# Side-chain replacements in a minibinder against a bacterial carrier domain-containing protein

The site on this bacterial carrier domain-containing protein posed a mixed chemical problem: exposed aliphatic side chains lay among carboxylates along a helix, so a binder had to cover nonpolar surface while accommodating negative charge.

Target sequence: MDTLGEIKKIIMELLDLEDDPITPDTYLIKELGAESIDLLELAVAINSRFKIAVKDEDIFLTRFRLYLTEATQKGMDNAPYIAGKYPHLTNGRIAEIITHISEGPQLKVKDLVSYITNQSKGA

Starting 66-residue binder: SARAQLLAVVDKILAKIGTSMSLKQQAVAYIRMLKAIKKAGMPPEEYEKMKRKVVPKIEELRRAEQ

Here is the predicted structure of the unmutated complex.
Amino acid sequence: MDTLGEIKKIIMELLDLEDDPITPDTYLIKELGAESIDLLELAVAINSRFKIAVKDEDIFLTRFRLYLTEATQKGMDNAPYIAGKYPHLTNGRIAEIITHISEGPQLKVKDLVSYITNQSKGA
Amino acid sequence: SARAQLLAVVDKILAKIGTSMSLKQQAVAYIRMLKAIKKAGMPPEEYEKMKRKVVPKIEELRRAEQ
């Protein structure tokens, strides 16, 4: 199973892209222009193609800022706290998101791959 | 009027959803409808109102499918 290759195909079809370079580090919203309805369609496609349950808030990291605020309020280290909420993300990826959080949406293609891989293991 | 014609087409699509479609097909049909009306230039306020009505149905269909 080439998860990255399959997710690229889905993204290109959904956003009507043809030869755009998509890499694991490509931003879905910031670079590819994905909107909320595109993400909803993507969640359905991922569920269908990979046969996994998709929780939109987890795969699209929509509560990331909330969890960052919670960690601060509790006096906890941000990365370990957030890692407990998003077990599919590495500590390095979490740190990268925190560093850039004020720059706009941080969702990358590789975050989808990580979610799919993690959900497949939990079968 | 173009807007009235768009809403009439939307109503026809909505009436046909669920007759011979699987739950997944229904969810996709609702999503594709929303994308089409946004591309056609529905005013943002009206689009958001339509989305608020339709997205709960999409979520219901997804829960039943998953």
């Amino acid at each position: 199973m080439d998860t990255l290759g399959e997710i690229k195909k889905i993204i290109m079809e959904l956003l009507d892209l043809e030869d755009d370079p998509i890499t694991p580090d490509t931003y879905l919203i910031k670079e590819l222009g994905a909107e909320s309805i595109d993400l909803l369609e993507l969640a359905v496609a991922i569920n269908s193609r990979f046969k996994i349950a998709v929780k939109d808030e987890d795969i699209f990291l929509t509560r990331f800022r909330l969890y960052l605020t919670e960690a601060t309020q509790k006096g906890m280290d941000n990365a370990p706290y957030i890692a407990g909420k998003y077990p599919h993300l590495t500590n390095g990826r979490i740190a990268e998101i925190i560093t850039h959080i004020s720059e706009g949406p941080q969702l990358k293609v590789k975050d989808l791959v990580s979610y799919i891989t993690n959900q497949s293991k939990g079968a | 009027s173009a807007r009235a014609q768009l809403l009439a087409v939307v109503d026809k699509i909505l009436a046909k959803i669920g007759t011979s479609m699987s739950l997944k097909q229904q969810a996709v049909a609702y999503i594709r409808m929303l994308k089409a009306i946004k591309k056609a230039g529905m005013p943002p306020e009206e689009y958001e109102k339509m989305k608020r009505k339709v997205v709960p149905k999409i979520e219901e269909l997804r829960r039943a499918e998953q």

All structures and binding outcomes were predictions, with no measurements behind them. Each mutant was made from, and compared with, the working design, meaning the best so far. Residues belong to the binder unless assigned to the target.

(1) Ile31Lys and Arg62Tyr replaced a helix 2 residue lying against target Ile37, Leu40 and Glu41, and a helix 3 residue that touched target Leu40 and Val44 and paired with target Asp56. Should both be adopted, the model indicated, the target would be held far more weakly. No reliable complex emerged, plausibly because a charge entered a nonpolar patch while a salt bridge was removed.

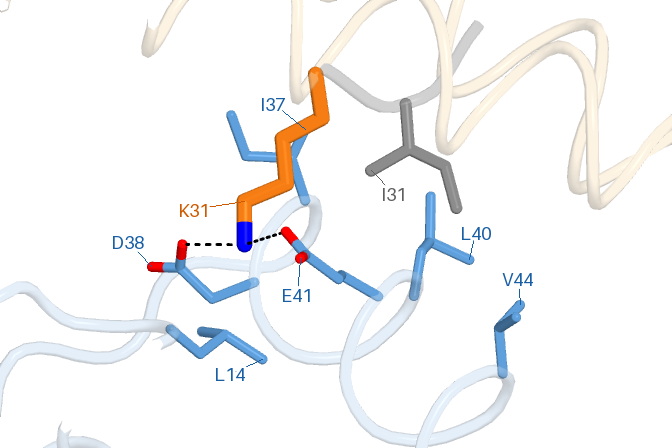
Ile31Lys is shown with the old side chain gray, the new one orange, and target residues, including Ile37, Leu40 and Glu41, blue. Dashes in these pictures mark polar contacts in a single prediction; a bond that most other predictions lack is treated as absent in the text.

(2) Lys24Phe, Lys51Glu and Ile58Leu altered hydrogen-bond donors to target Ser48 and Ser36 and a contact with target Leu40, respectively. When they were modeled, the complex was greatly destabilized. The binder could not be placed confidently; charge reversal near an acidic surface may have contributed.

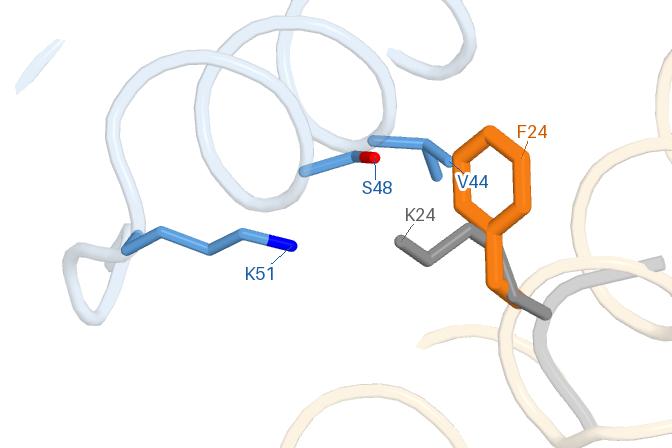
Lys24Phe is shown with target Val44, Ser48 and Lys51.

(3) Val28Met and Glu59Leu replaced a helix 2 valine grazing target Val44 and a helix 3 carboxylate near target Asp56. With both included, the binder was predicted to outbind the working design, and they were kept. Met28 lay against target Glu41 and Val44, while Leu59 brushed target Leu40. Longer reach and relief of repulsion could each have helped.

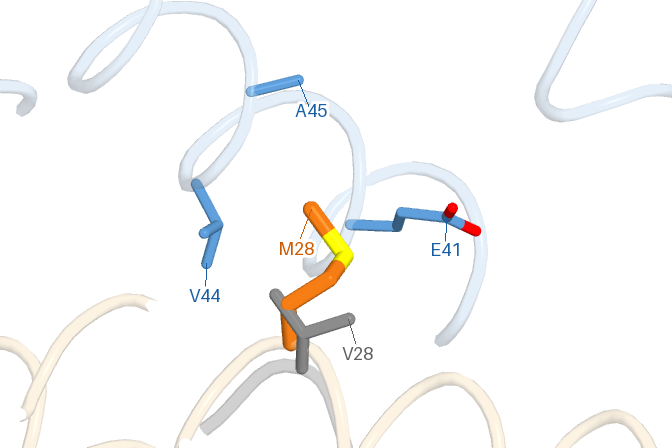
Val28Met is shown with target Glu41, Val44 and Ala45.

(4) Ile31Leu reshaped the contact with target Ile37, Leu40 and Glu41, while Gln66Gly removed a C-terminal side chain that reached target Ala53 and the target Val54 backbone. In brief, predicted binding was far worse. No dependable pose resulted, leaving altered branching and the lost terminal contacts as possible causes.

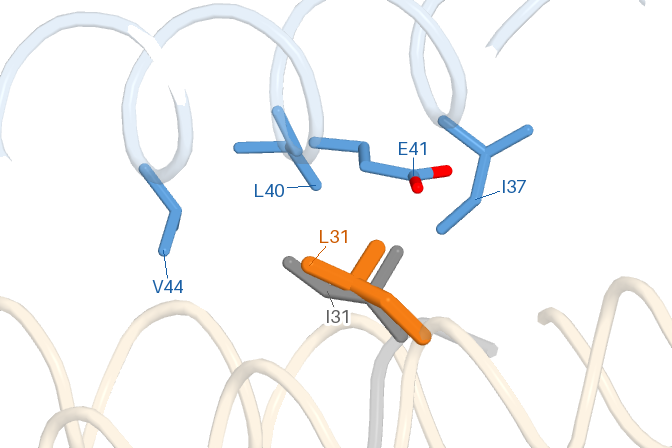
Ile31Leu is shown with target Ile37, Leu40, Glu41 and Val44.

(5) Arg62Leu and Gln66Asn changed the salt-bridge partner of target Asp56 and a residue hydrogen-bonded to the target Val54 backbone. This mutant was expected to bind more weakly than the working design. Leu62 retained only target Val44, and Asn66 made no persistent contact, suggesting that lost charge and reach were responsible.

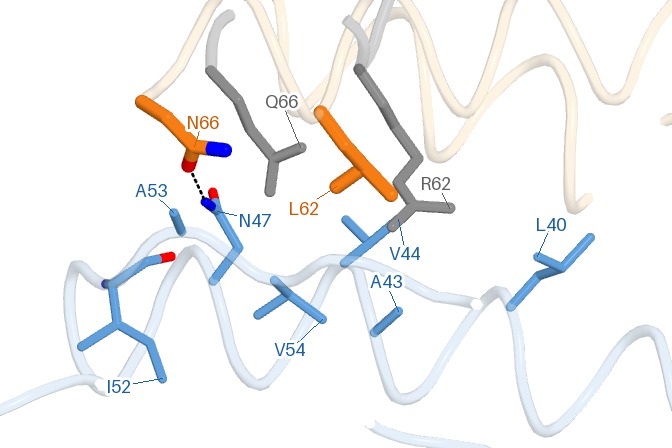
Arg62Leu and Gln66Asn are shown with target Leu40, Val44, Ala53 and Val54.

(6) Lys35Tyr accompanied Arg62Leu. Lys35, in helix 2, had paired with target Asp38 and Glu41, touched target Ile37 and hydrogen-bonded to the target Leu14 backbone; Arg62 had paired with target Asp56. Were both adopted, the predicted hold would be far weaker. No credible complex formed. Because mutant 5 had docked with Leu62, losing Lys35 probably added to the damage.

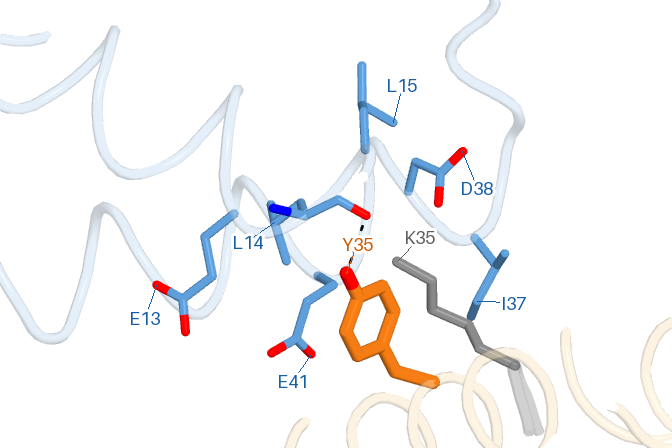
Lys35Tyr is shown with target Leu14, Ile37, Asp38 and Glu41.

(7) Ile31Phe enlarged the residue over target Ile37, Leu40 and Glu41, and Arg32Met replaced a salt-bridge partner of that glutamate. When the pair was modeled, the complex was destabilized. Phe31 additionally reached target Val44 and Lys51 paired with target Glu35, but Met32 was disengaged, and Lys24, Met28 and Lys35 each lost a contact. The gains apparently did not offset these losses.

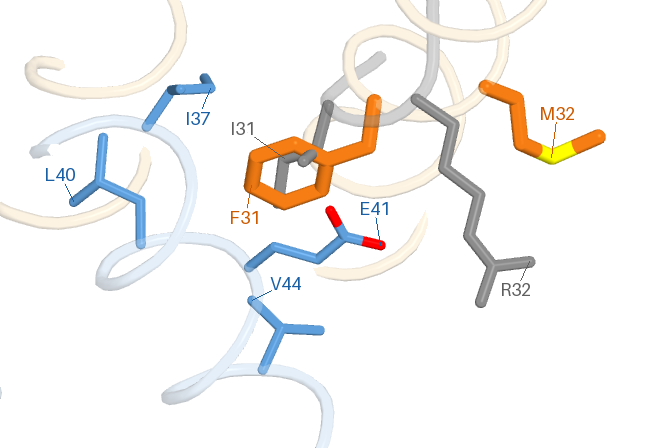
Ile31Phe and Arg32Met are shown with target Ile37, Leu40, Glu41 and Val44.

(8) Arg32Lys and Gln66Tyr altered the partner of target Glu41 and the residue contacting target Ala53 and Val54. As long as both were included, the binder was predicted to underperform the working design. The salt bridge and backbone hydrogen bond survived, and Lys24 gained a hydrogen bond to target Asn47. Lost packing against target Ala53, or lysine's different pairing geometry, might explain the decline.

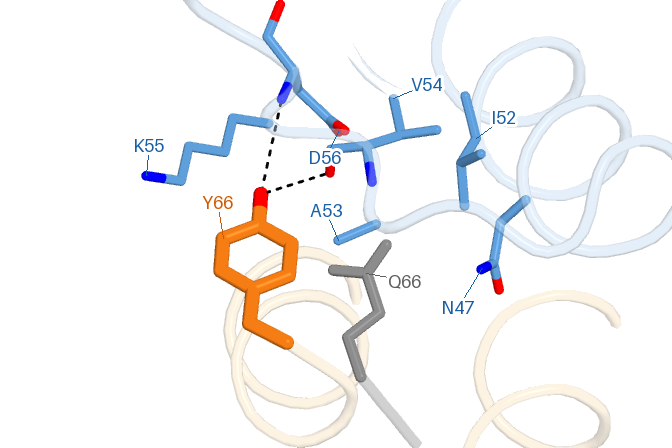
Gln66Tyr is shown with target Asn47, Ala53 and Val54.

(9) Leu59Phe and Arg62Gln replaced a marginal contact with target Leu40 and the arginine spanning target Leu40, Val44 and Asp56. The computed verdict, in short, was much worse. Docking was uncertain, perhaps because glutamine could not supply the salt bridge or the ring crowded the interface.

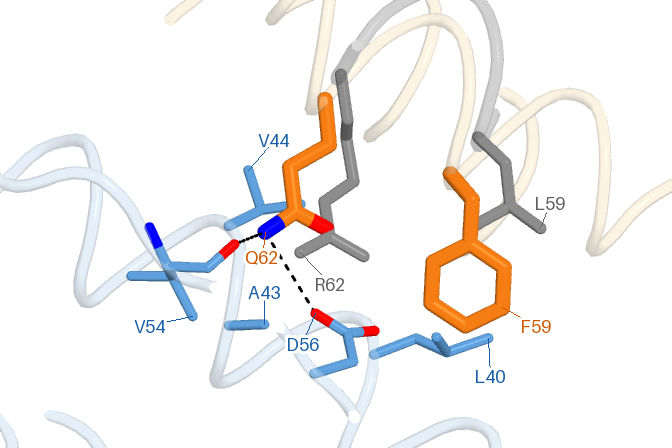
Arg62Gln and Leu59Phe are shown with target Leu40, Val44 and Asp56.

(10) Lys24Tyr and Ala36Leu changed two helix 2 residues, the first resting on target Ser48, the second without a regular partner. Tighter binding was expected of this mutant, which became the working design. Tyr24 covered target Val44 and Ser48, whereas Leu36 remained unengaged. The ring plausibly extended the nonpolar interface, although its effect was not isolated.

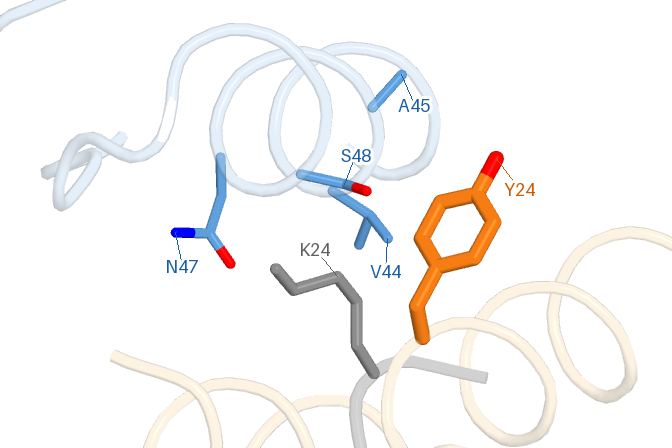
Lys24Tyr is shown with target Val44 and Ser48.

(11) Ile58Val, Glu65Met and Gln66Asn modified helix 3 and the terminus. Ile58 had touched target Leu40, Glu65 had grazed target Asn47, and Gln66 had reached target Asn47, Ala53 and Val54. Should all three be adopted, the model indicated, the target would be held more tightly; they were carried forward. Val58 and now Val55 met target Leu40, Met65 covered target Asn47 and Ser48, and Asn66 hydrogen-bonded to target Asn47 while touching target Ala53. Its contrasting behavior in mutant 5 suggested that Asn66 depended on its neighbors.

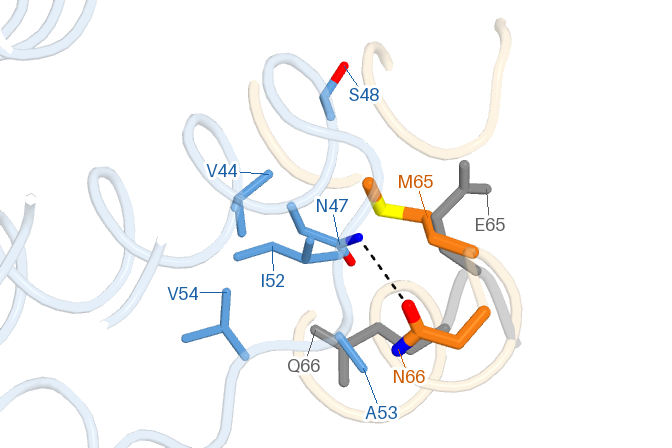
Gln66Asn and Glu65Met are shown with target Asn47, Ser48 and Ala53.

(12) Ile31Met, Arg32Lys and Lys35Gly changed the residue covering target Ile37, Leu40 and Val44 and the cations serving target Asp38 and Glu41. In the model, the complex was severely destabilized. No pose was trustworthy. Glycine would remove every Lys35 side-chain interaction and might also loosen the helix.

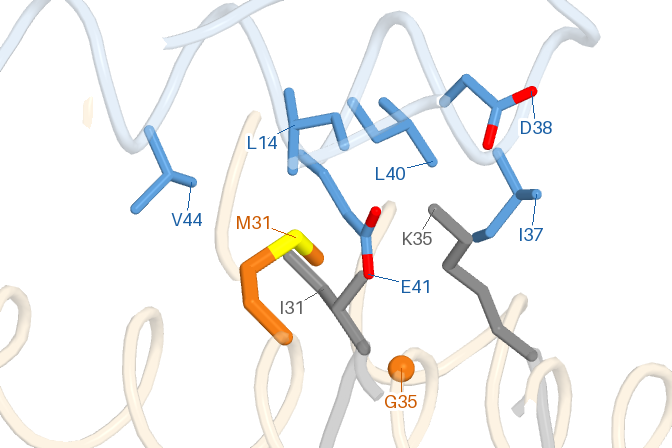
Ile31Met and Lys35Gly are shown with target Ile37, Asp38, Leu40 and Glu41.

(13) Tyr24Ala, Val55Met and Asn66Thr altered contacts with target Val44 and Ser48, target Leu40, and target Asn47 and Ala53, respectively. With these included, the binder was predicted to fall far short of the working design. Met55 kept its contact, but Ala24 and Thr66 only skimmed the target. Although Lys39 paired with target Asp16, Ile31, Leu34 and Lys51 of the binder each lost a contact, suggesting wider loosening.

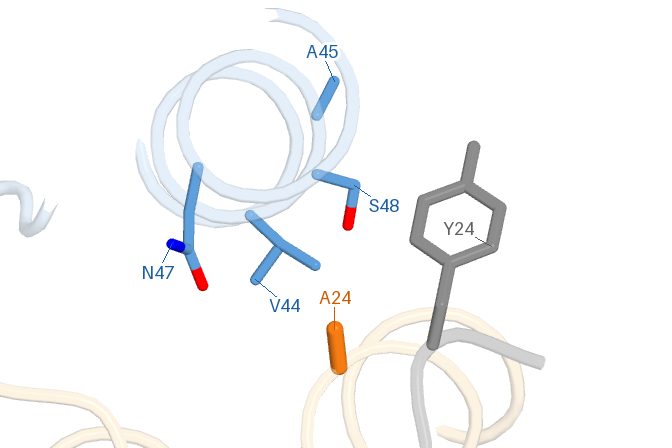
Tyr24Ala is shown with target Val44, Asn47 and Ser48.

(14) Leu34Asn and Val58Ile replaced residues lying against target Ile37 and Leu40, respectively. Put briefly, the prediction was far worse. No convincing arrangement was found. Since earlier designs had accommodated Ile58, placing a polar amide beside target Ile37 was the likelier cause.

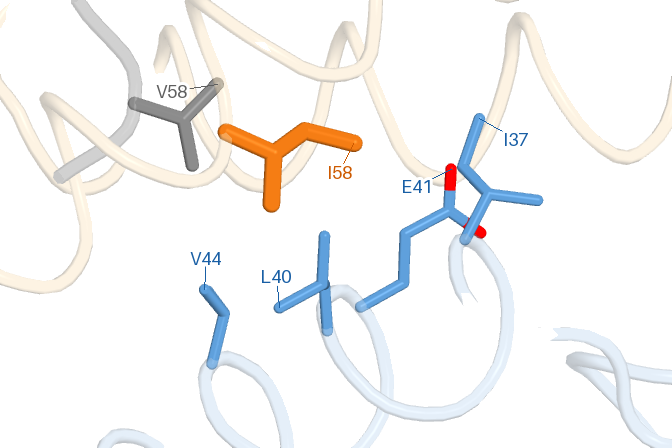
Val58Ile is shown with target Ile37, Leu40, Glu41 and Val44.

(15) Arg32Asn and Asn66Thr replaced a salt-bridge partner of target Glu41 and a hydrogen-bond partner of target Asn47. This mutant was expected to bind far more weakly than the working design. Both interactions disappeared, and Met28 and Lys35 lost contacts. Thr66 lay against target Ile52 and Ala53 and Arg62 gained packing, which apparently could not compensate.

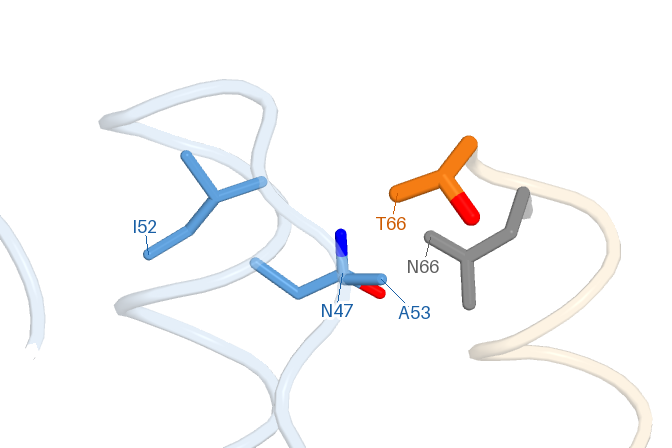
Asn66Thr is shown with target Asn47, Ile52 and Ala53.

(16) Asp11Glu, at a helix 1 position without steady contacts, accompanied Met28Leu and Asn66Gln. Met28 had spanned target Glu41, Val44 and Ala45, and Asn66 had hydrogen-bonded to target Asn47. Were these adopted, the predicted hold would be weaker. Leu28 kept only target Glu41, and Gln66 moved its hydrogen bond to the target Val54 backbone. Leucine's shorter reach may have contributed.

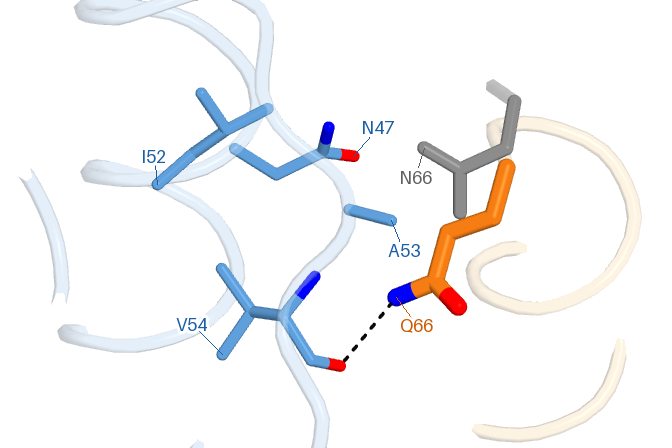
Asn66Gln is shown with target Asn47, Ala53 and Val54.

(17) Met28Val, Arg32Gln and Tyr47His changed the methionine over target Glu41, Val44 and Ala45, the arginine paired with target Glu41, and a helix 3 residue grazing target Ile37. When they were modeled, the complex was strongly destabilized. Val28 merely brushed target Val44, Gln32 offered target Glu41 only a hydrogen bond, and His47 was unengaged. Val55 and Arg62 also left target Leu40, so packing and charge pairing probably both suffered.

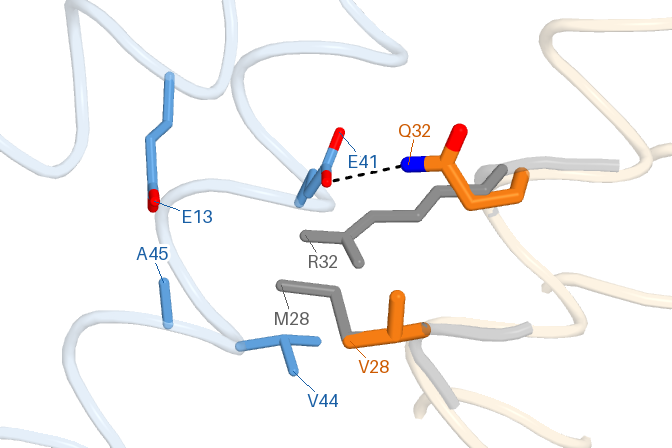
Met28Val and Arg32Gln are shown with target Glu41, Val44 and Ala45.

(18) Ala2Thr in helix 1 and Glu46Asp in helix 3 replaced residues without lasting target contacts. As long as both were included, the binder was predicted to outbind the working design, and they were retained. Neither new residue engaged the target, so the contacts did not explain the gain.

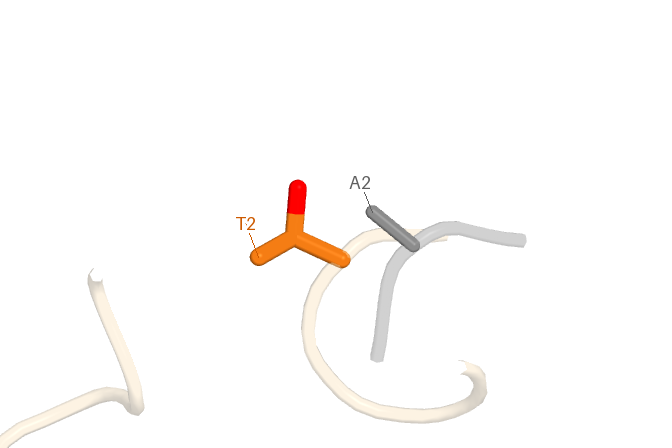
Ala2Thr is shown, with no target residue near enough to draw.

Mutant 18 was the best design overall, with a confidently modeled interface and far better predicted binding than the start. It combined the replacements of mutants 3, 10, 11 and 18.

Final sequence: STRAQLLAVVDKILAKIGTSMSLYQQAMAYIRMLKLIKKAGMPPEDYEKMKRKVVPKVLELRRAMN

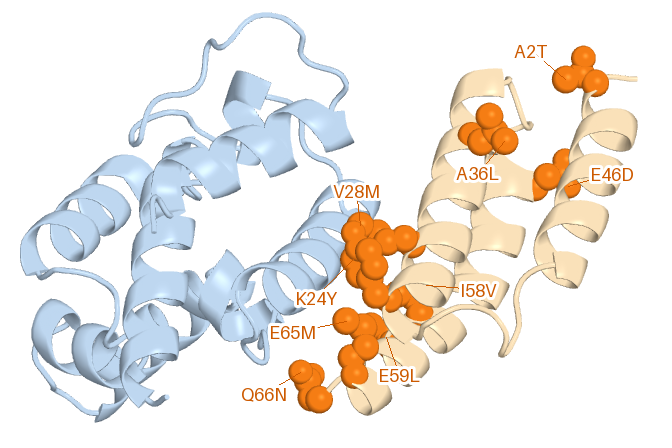
The final complex is shown with the target pale blue, the binder pale orange, and side chains that differ from the start as orange spheres.

The predictions favored a nonpolar center bordered by cations. Ile31 and Leu34 covered target Ile37, Val55 and Val58 met target Leu40, and aromatic Tyr24, small Ala27 and long, flexible Met28 surrounded target Val44. Around them, Arg32 paired with target Glu41, Lys35 with target Asp38 and Glu41, Lys38 with target Glu35, and Arg62 with target Asp56. Lys51 hydrogen-bonded to target Ser36, while Met65 and the short amide of Asn66 engaged target Asn47. The predictions disfavored mutants that removed charge at positions 32, 35 or 62, placed polar groups at 31 or 34, or shortened 24 or 28; even nonpolar alternatives to Ile31 appeared only in poorer mutants. Because replacements always came in groups, these preferences for individual positions remained inferences.